The site considered here, on a YqcI/YcgG family protein from a Verrucomicrobiota bacterium, mixes hydrophobic side chains with hydroxyl groups and charges of both signs. A binder has to cover the nonpolar surface while accommodating the polar groups beside it.

Target sequence: MGWMKEAKGKQRDNTAIARKFHAFIERSVFPCLGAKAALNMGAYELQCYAELGDSMASTYLASDLHRFINSSLRRRSDFATFGAIFSRPVEMTELEFEQRLWRTLQQLNRIDAEKFDWDPTVGRKPECANFAFSFGGHAFYIVGMHQGSSRLARQFPLPALVFNAHDQFRKLRAEGKWERMKASIRNRDAVLQGEWNPMLDDFGERSEARQYSGRVVEESWSPSFRAAQMGQAGGCPFAP

Starting minibinder, 70 residues: GIYELLSDYIDDLDENGDEYLEELKEPANIVGEYVNDKTLKKLIEEAQKATSAEELKKELKKIQDYLKKQ

Predicted structure:
């Protein structure tokens, strides 16, 4: 057998993959100091799955992410971050990665909606400026990574989705630390990449959905995603 | 909802046959932990007893039929 386990949509032995991911985050050029801190404090949970966009893999991911949320709430960790790494597909265009990312988020939402409402502090329509993906009643900022990313900071050799809870950003904002951290991350990314990221916006300016996959998208772009609440034709919950 | 996930599982069974029989039992069990409907939980438990892809597919369709009648 030359590959990881194939049986359950989840990897049996992920030690080598976890080591690669930790090394990727710990590189001196990696722009997100919060991710480095979470890794060093052991506040980072990492789980491995077979295929990005597969419903079995997404079902395992949903279970793990729900458990992670429950454990993080108990610990009240400021830097707890969840990383989902997939063994395939290794080679994708940016558009293919984006499609599989949103398919995964849709599959997660189908399970989540059986038990949890959307985080009431964010919108559920991906075209709305206050949108954020919600799971377990909590909003998450998603960082997609893959070998073909146009952003060097996202060029991990395997496809990965990193779930960053909005709660940690709210705490940094309340402590007056957010603008400094945001500027640091963006400047370090610009140094690494050699140019400023054209997709950057603050929450509430444009939907953060535009940033999840890392692909530069057009102004009219909207993902194929619909929260599993019954056909409600409401506007954004937080829009006037 | 889970109706669409079950359709994905059925498609996997159609494509792969018995190769995916055991692989789909744990995901189905996980979905069952999210639901509070006692009838739905029993249907998922009966699906765990399937011994072939055709039998599992039949059980998953019973779950879908129940969901439609809700």
């Amino acid at each position: 057998m030359g590959w990881m386990k194939e049986a359950k949509g989840k990897q049996r032995d992920n030690t080598a993959i976890a080591r690669k991911f930790h090394a990727f985050i710990e590189r001196s050029v990696f722009p997100c100091l919060g991710a480095k801190a979470a890794l060093n404090m052991g506040a980072y949970e990492l789980q491995c799955y077979a295929e990005l966009g597969d419903s079995m893999a997404s079902t395992y991911l949903a279970s793990d992410l729900h458990r992670f949320i429950n454990s993080s709430l108990r610990r009240r960790s400021d830097f707890a971050t969840f990383g989902a790494i997939f063994s395939r597909p290794v080679e994708m265009t940016e558009l293919e990665f984006e499609q599989r990312l949103w398919r995964t988020l849709q599959q997660l939402n189908r399970i989540d909606a059986e038990k949890f409402d959307w985080d009431p502090t964010v919108g559920r329509k991906p075209e709305c400026a206050n949108f954020a993906f919600s799971f377990g009643g909590h909003a998450f900022y998603i960082v997609g990574m893959h070998q073909g990313s146009s952003r060097l900071a996202r060029q991990f050799p395997l496809p990965a989705l990193v779930f960053n809870a909005h709660d940690q950003f709210r705490k940094l904002r309340a402590e007056g630390k957010w603008e400094r951290m945001k500027a640091s991350i963006r400047n370090r990314d610009a140094v690494l990449q050699g140019e400023w990221n054209p997709m950057l916006d603050d929450f509430g300016e444009r939907s953060e959905a535009r940033q999840y996959s890392g692909r530069v998208v057009e102004e009219s772009w909207s993902p194929s995603f619909r929260a599993a609440q019954m056909g409600q034709a409401g506007g954004c919950p937080f829009a006037p | 909802g889970i109706y669409e996930l079950l359709s994905d599982y059925i498609d996997d069974l159609d494509e792969n046959g018995d190769e995916y029989l055991e692989e789909l039992k744990e995901p189905a069990n996980i979905v069952g932990e999210y639901v509070n409907d006692k009838t739905l939980k029993k249907l998922i438990e009966e699906a765990q007893k399937a011994t072939s892809a055709e039998e599992l597919k039949k059980e998953l369709k019973k779950i879908q039929d129940y969901l439609k009648k809700q």

The binder's first helix lies against target Ser55, Thr59, Gln107, Arg110, Ile111 and Glu114. Its second runs from target Met56 and Tyr60 to His66 and Lys115. Each trial makes one change to the best design so far, called the parent sequence. All structures and outcomes are computed, and none has been checked by experiment.

## Trial 1: Pro27Ala

The Pro27Ala variant is predicted to perform far better than the parent sequence. Pro27, in the binder's second helix, rests against target Met56, Thr59 and Tyr60, whereas alanine touches only Thr59. Since contact shrinks, the gain may come from the backbone: alanine restores the helical hydrogen bond that proline cannot donate. The change is carried forward.

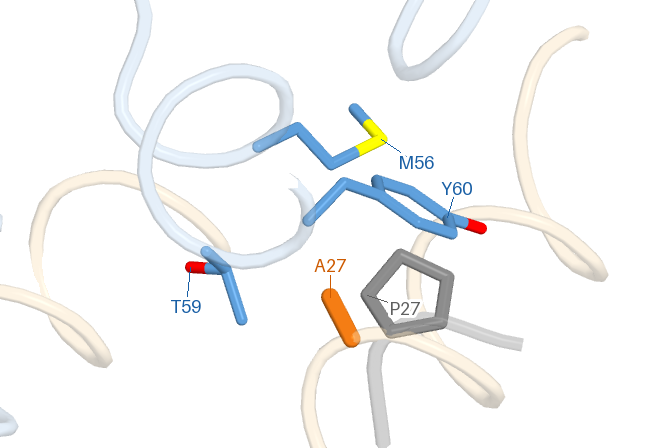
Pro27Ala beside target Met56, Thr59 and Tyr60, with the old side chain gray, the new one orange and target residues blue. The close-ups each come from a single predicted structure, whose polar contacts are dashed; the text goes by what most predictions agree on, which may be fewer bonds.

## Trial 2: Tyr9Phe

With Tyr9Phe, predicted affinity falls. Tyr9, in the first helix, lies against target Ser55 and hydrogen-bonds to Thr59. Phenylalanine contacts Ser55 and Met56 but cannot make that bond. An unfavorable approach between binder Asp12 and target Asp54 also disappears, yet the net loss suggests that the hydroxyl matters more.

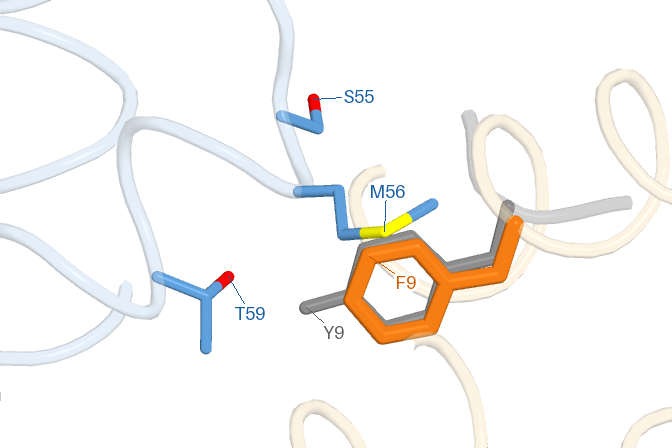
Tyr9Phe with target Ser55, Met56 and Thr59.

## Trial 3: Glu23Asp

The modelled interface of Glu23Asp is far worse than that of the parent sequence. Both residues at this second-helix position make a backbone hydrogen bond to target Tyr60, and aspartate adds contact with Met56. The contacts do not explain the loss, although aspartate's poorer helix propensity may contribute.

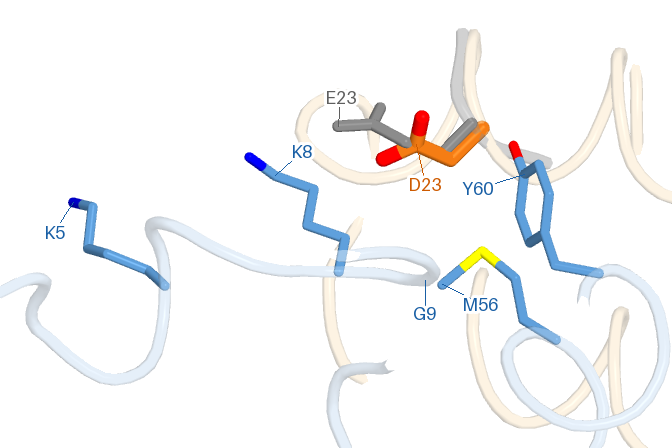
Glu23Asp with target Lys5, Lys8, Met56 and Tyr60.

## Trial 4: Gly1Lys

Gly1Lys is expected to perform far worse than the parent sequence. The binder's N-terminal glycine only grazes target Arg110 and Glu114. The variant cannot be placed reliably on the target, so any clash or repulsion from the lysine remains conjecture.

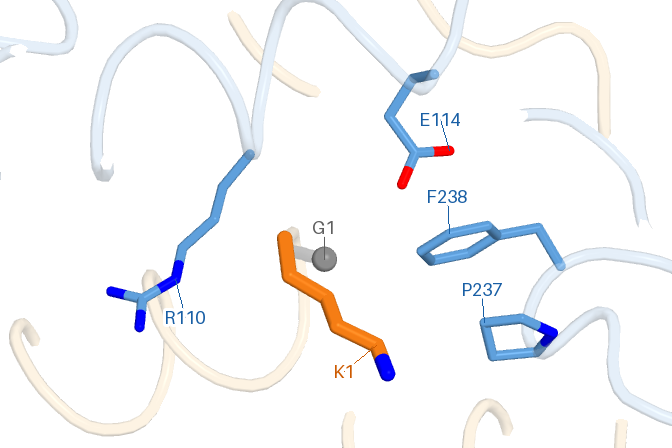
Gly1Lys, laid onto the earlier design's pose, near target Arg110, Glu114, Pro237 and Phe238.

## Trial 5: Glu33Leu

Predicted affinity drops sharply with Glu33Leu. Glu33, in the second helix, makes only glancing contact with target Lys115, and the leucine variant has no dependable binding arrangement. Exchanging a solvent-friendly acid near a lysine for a hydrophobic group may be costly, but so faint a contact cannot establish this.

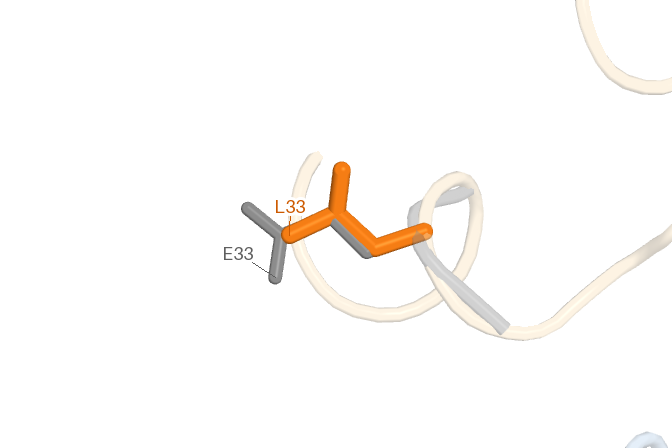
Glu33Leu, with no target residue close enough to be drawn.

## Trial 6: Leu24Lys

The computed interface for Leu24Lys is far poorer than that of the parent sequence. Both side chains reach from the second helix to target Met56. Binder Glu23 gains a hydrogen bond to the backbone of target Gly9, and binder Asp12 no longer sits close to target Asp54. Neither shift accounts for a loss, which may instead reflect placing a charge against nonpolar methionine.

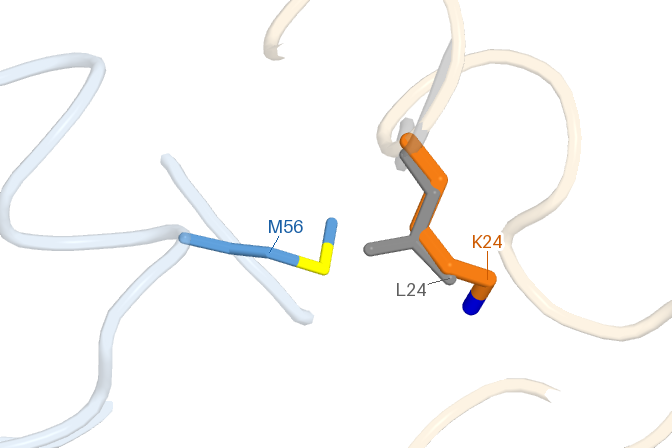
Leu24Lys beside target Met56.

## Trial 7: Glu26Ala

The Glu26Ala variant is predicted to perform worse than the parent sequence. Glu26, in the second helix, both touches target Tyr60 and hydrogen-bonds to it, while alanine keeps only the touch. Binder Tyr34 gains a hydrogen bond to target His66, which apparently does not compensate for the missing carboxylate.

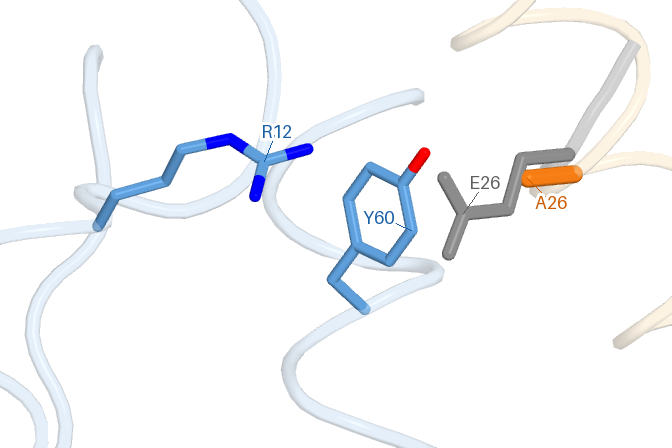
Glu26Ala with target Arg12 and Tyr60.

## Trial 8: Tyr20Phe

Tyr20Phe lowers predicted affinity greatly. Tyr20, early in the second helix, sits against target Lys8 and Met56. Phenylalanine leaves Met56 and lies along Glu6, Ala7 and Lys8 in the target's N-terminal loop. The hydroxyl may help position the ring, although it has no evident hydrogen-bond partner on the target at this stage.

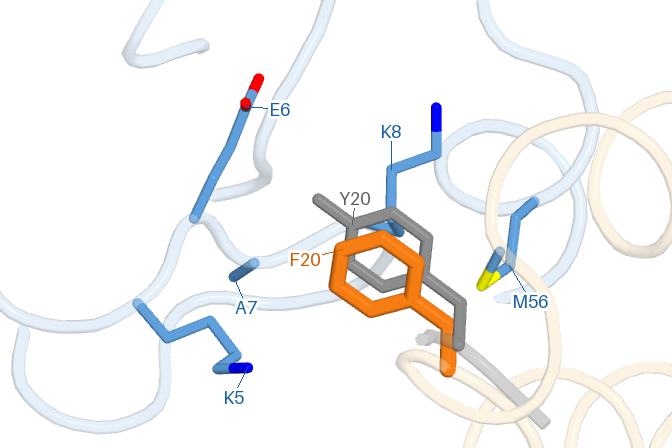
Tyr20Phe with target Lys5, Glu6, Ala7, Lys8 and Met56.

## Trial 9: Leu5Tyr

The modelled interface of Leu5Tyr is much worse than that of the parent sequence. Leu5, in the first helix, nestles among target Gln107, Arg110 and Ile111. With tyrosine, the binder's placement becomes uncertain. A longer, rigid ring plausibly does not fit the space that leucine fills.

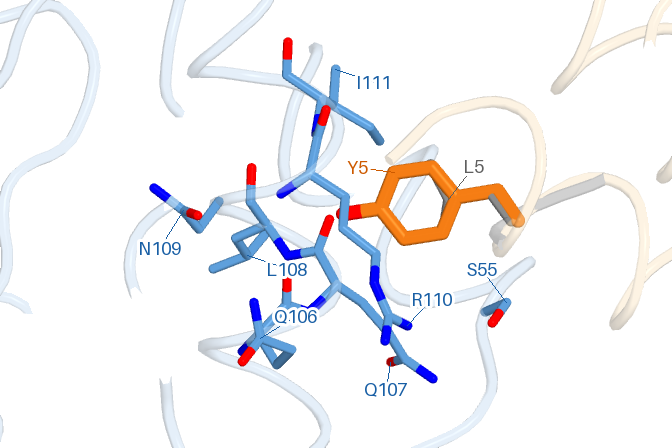
Leu5Tyr, laid onto the earlier design's pose, near target Gln107, Arg110 and Ile111.

## Trial 10: Leu24His

Leu24His is expected to perform better than the parent sequence. Histidine keeps leucine's contact with target Met56, and binder Ala27 now reaches Met56 too. A flat, mostly uncharged ring may suit the methionine sulfur better than either leucine or charged lysine and let the helix settle closer. The change is carried forward.

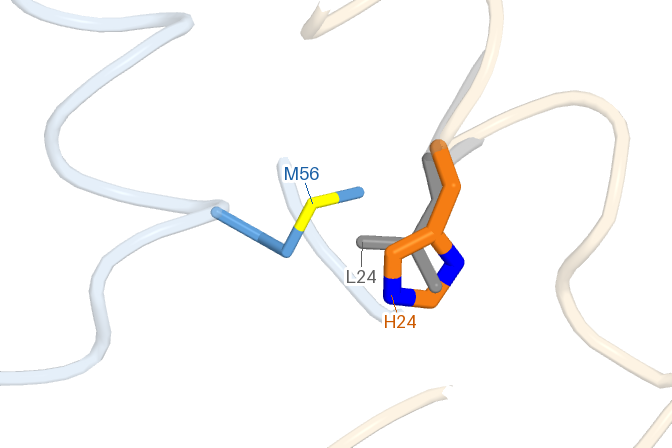
Leu24His beside target Met56.

## Trial 11: Gln70Phe

For Gln70Phe, predicted affinity is sharply down. Gln70, the binder's C-terminal residue, has no persistent contact with the target, and the variant yields no trustworthy complex. The contacts offer no explanation.

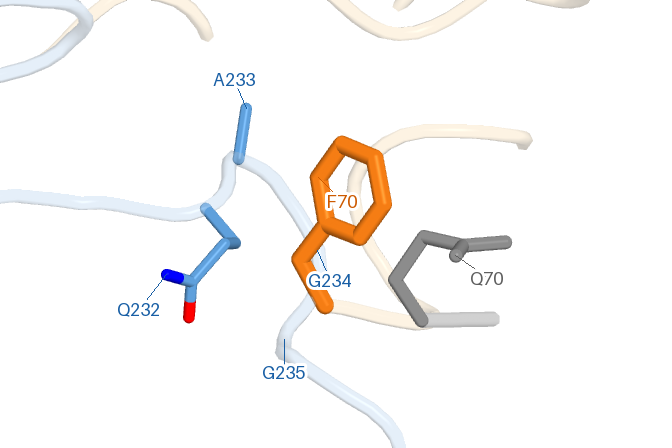
Gln70Phe, laid onto the earlier design's pose, near target Gln232, Ala233, Gly234 and Gly235.

## Trial 12: Asp8Asn

The computed interface for Asp8Asn falls far short of that of the parent sequence. Asp8, in the first helix, touches target Ser55 and hydrogen-bonds to it. The asparagine variant cannot be positioned with confidence. Because the two side chains are nearly the same size, the charged carboxylate, a stronger hydrogen-bond acceptor, may be what counts.

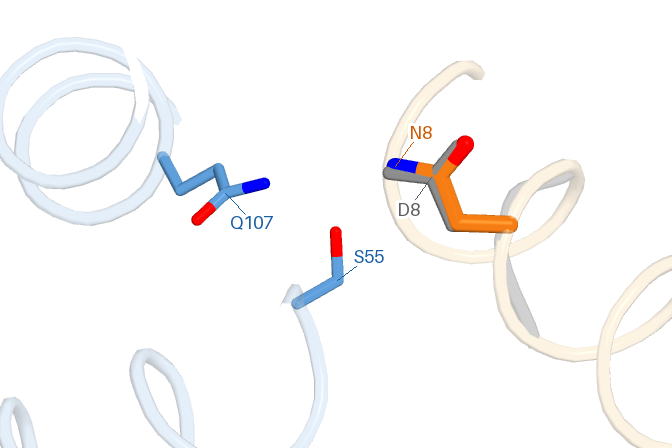
Asp8Asn, laid onto the earlier design's pose, near target Ser55 and Gln107.

## Trial 13: Tyr34Phe

The Tyr34Phe variant is predicted to outperform the parent sequence. Tyr34, at the end of the second helix, hydrogen-bonds to target His66 and the Ala62 backbone, and contacts His66, Ile111, Asp112 and Lys115. Phenylalanine gives up both bonds and the Lys115 contact but keeps the other contacts and adds packing against Ala62, Phe116 and Phe135. Binder Val35 also gains contact with target Glu114, while binder Asp12 stops packing against target Lys8. Without its hydroxyl, the ring probably seats better in this largely hydrophobic pocket. The change is carried forward.

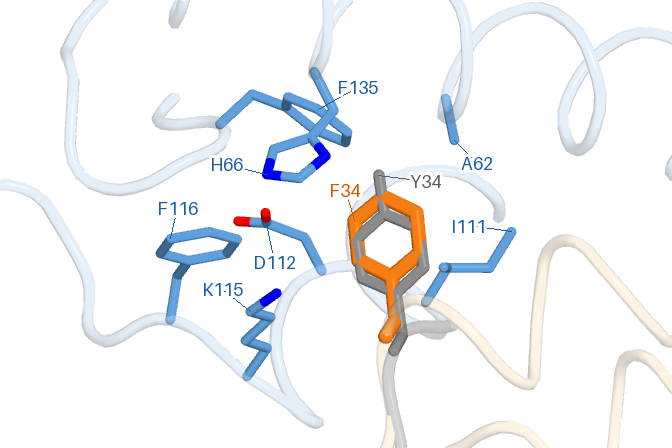
Tyr34Phe with target Ala62, His66, Ile111, Asp112, Lys115, Phe116 and Phe135.

## Trial 14: Glu23Asp

In the updated parent sequence, Glu23Asp again lowers predicted affinity greatly. Glu23 now forms a salt bridge with target Lys5. Aspartate loses it and makes a backbone hydrogen bond to target Tyr60, while binder Asp12 regains packing against target Lys8. Shorter reach may contribute, but the change also fares badly in trial 3, with no bridge to lose, so helix propensity may be the shared cause.

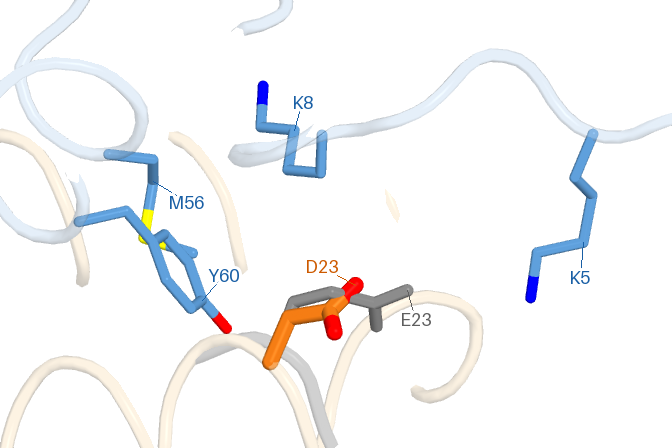
Glu23Asp with target Lys5, Lys8, Met56 and Tyr60.

## Trial 15: Glu26Phe

The modelled interface of Glu26Phe is far worse than that of the parent sequence. Glu26 now pairs with target Arg12 in a salt bridge, besides touching and hydrogen-bonding to Tyr60. The variant adopts a different pose, with phenylalanine against target Gly34, Phe79, Leu172 and Met181. Together with the alanine result, this suggests that the carboxylate helps anchor the second helix.

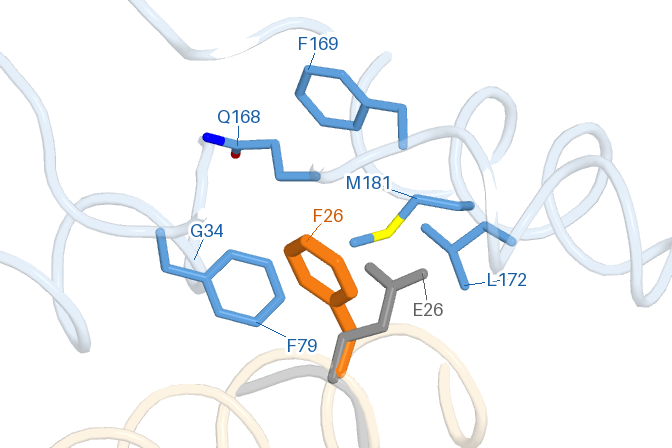
Glu26Phe with target Gly34, Phe79, Leu172 and Met181, the old binder laid onto the new pose.

## Final design and preferences of the site

The best design is Leu24His/Pro27Ala/Tyr34Phe. It is predicted to bind far better than the starting minibinder, and its interface is modelled with confidence.

Final sequence: GIYELLSDYIDDLDENGDEYLEEHKEAANIVGEFVNDKTLKKLIEEAQKATSAEELKKELKKIQDYLKKQ

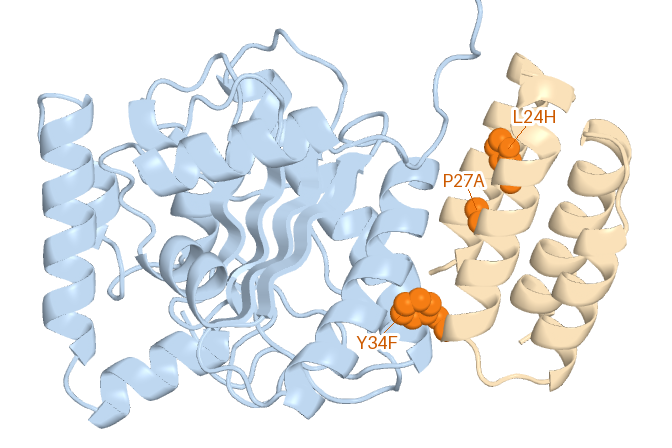
The final complex, with the target pale blue, the binder pale orange and side chains that differ from the start as orange spheres.

The predictions favor a second helix with alanine at binder position 27 against target Met56 and Thr59, histidine at 24 beside Met56, and phenylalanine at 34 in the pocket lined by Ala62, Ile111, Phe116 and Phe135. Binder Leu5 suits the space next to target Ile111. Binder Ile30 also sits in the interface, against target Thr59, Tyr60 and Ser63, but is untested.

Around these contacts, the predictions favor keeping specific polar groups: binder Asp8 at target Ser55, Tyr9 at Thr59, Tyr20 along the N-terminal loop, Glu23 toward Lys5, and Glu26 at Arg12 and Tyr60. Removing a tyrosine hydroxyl thus helps in the hydrophobic pocket but hurts at binder positions 9 and 20.

They disfavor proline at binder position 27, lysine at 24, tyrosine at 5, asparagine at 8, aspartate at 23, and alanine or phenylalanine at 26. Lys1, Leu33 and Phe70 are also disfavored, so a binder position with little target contact should not be assumed free to change.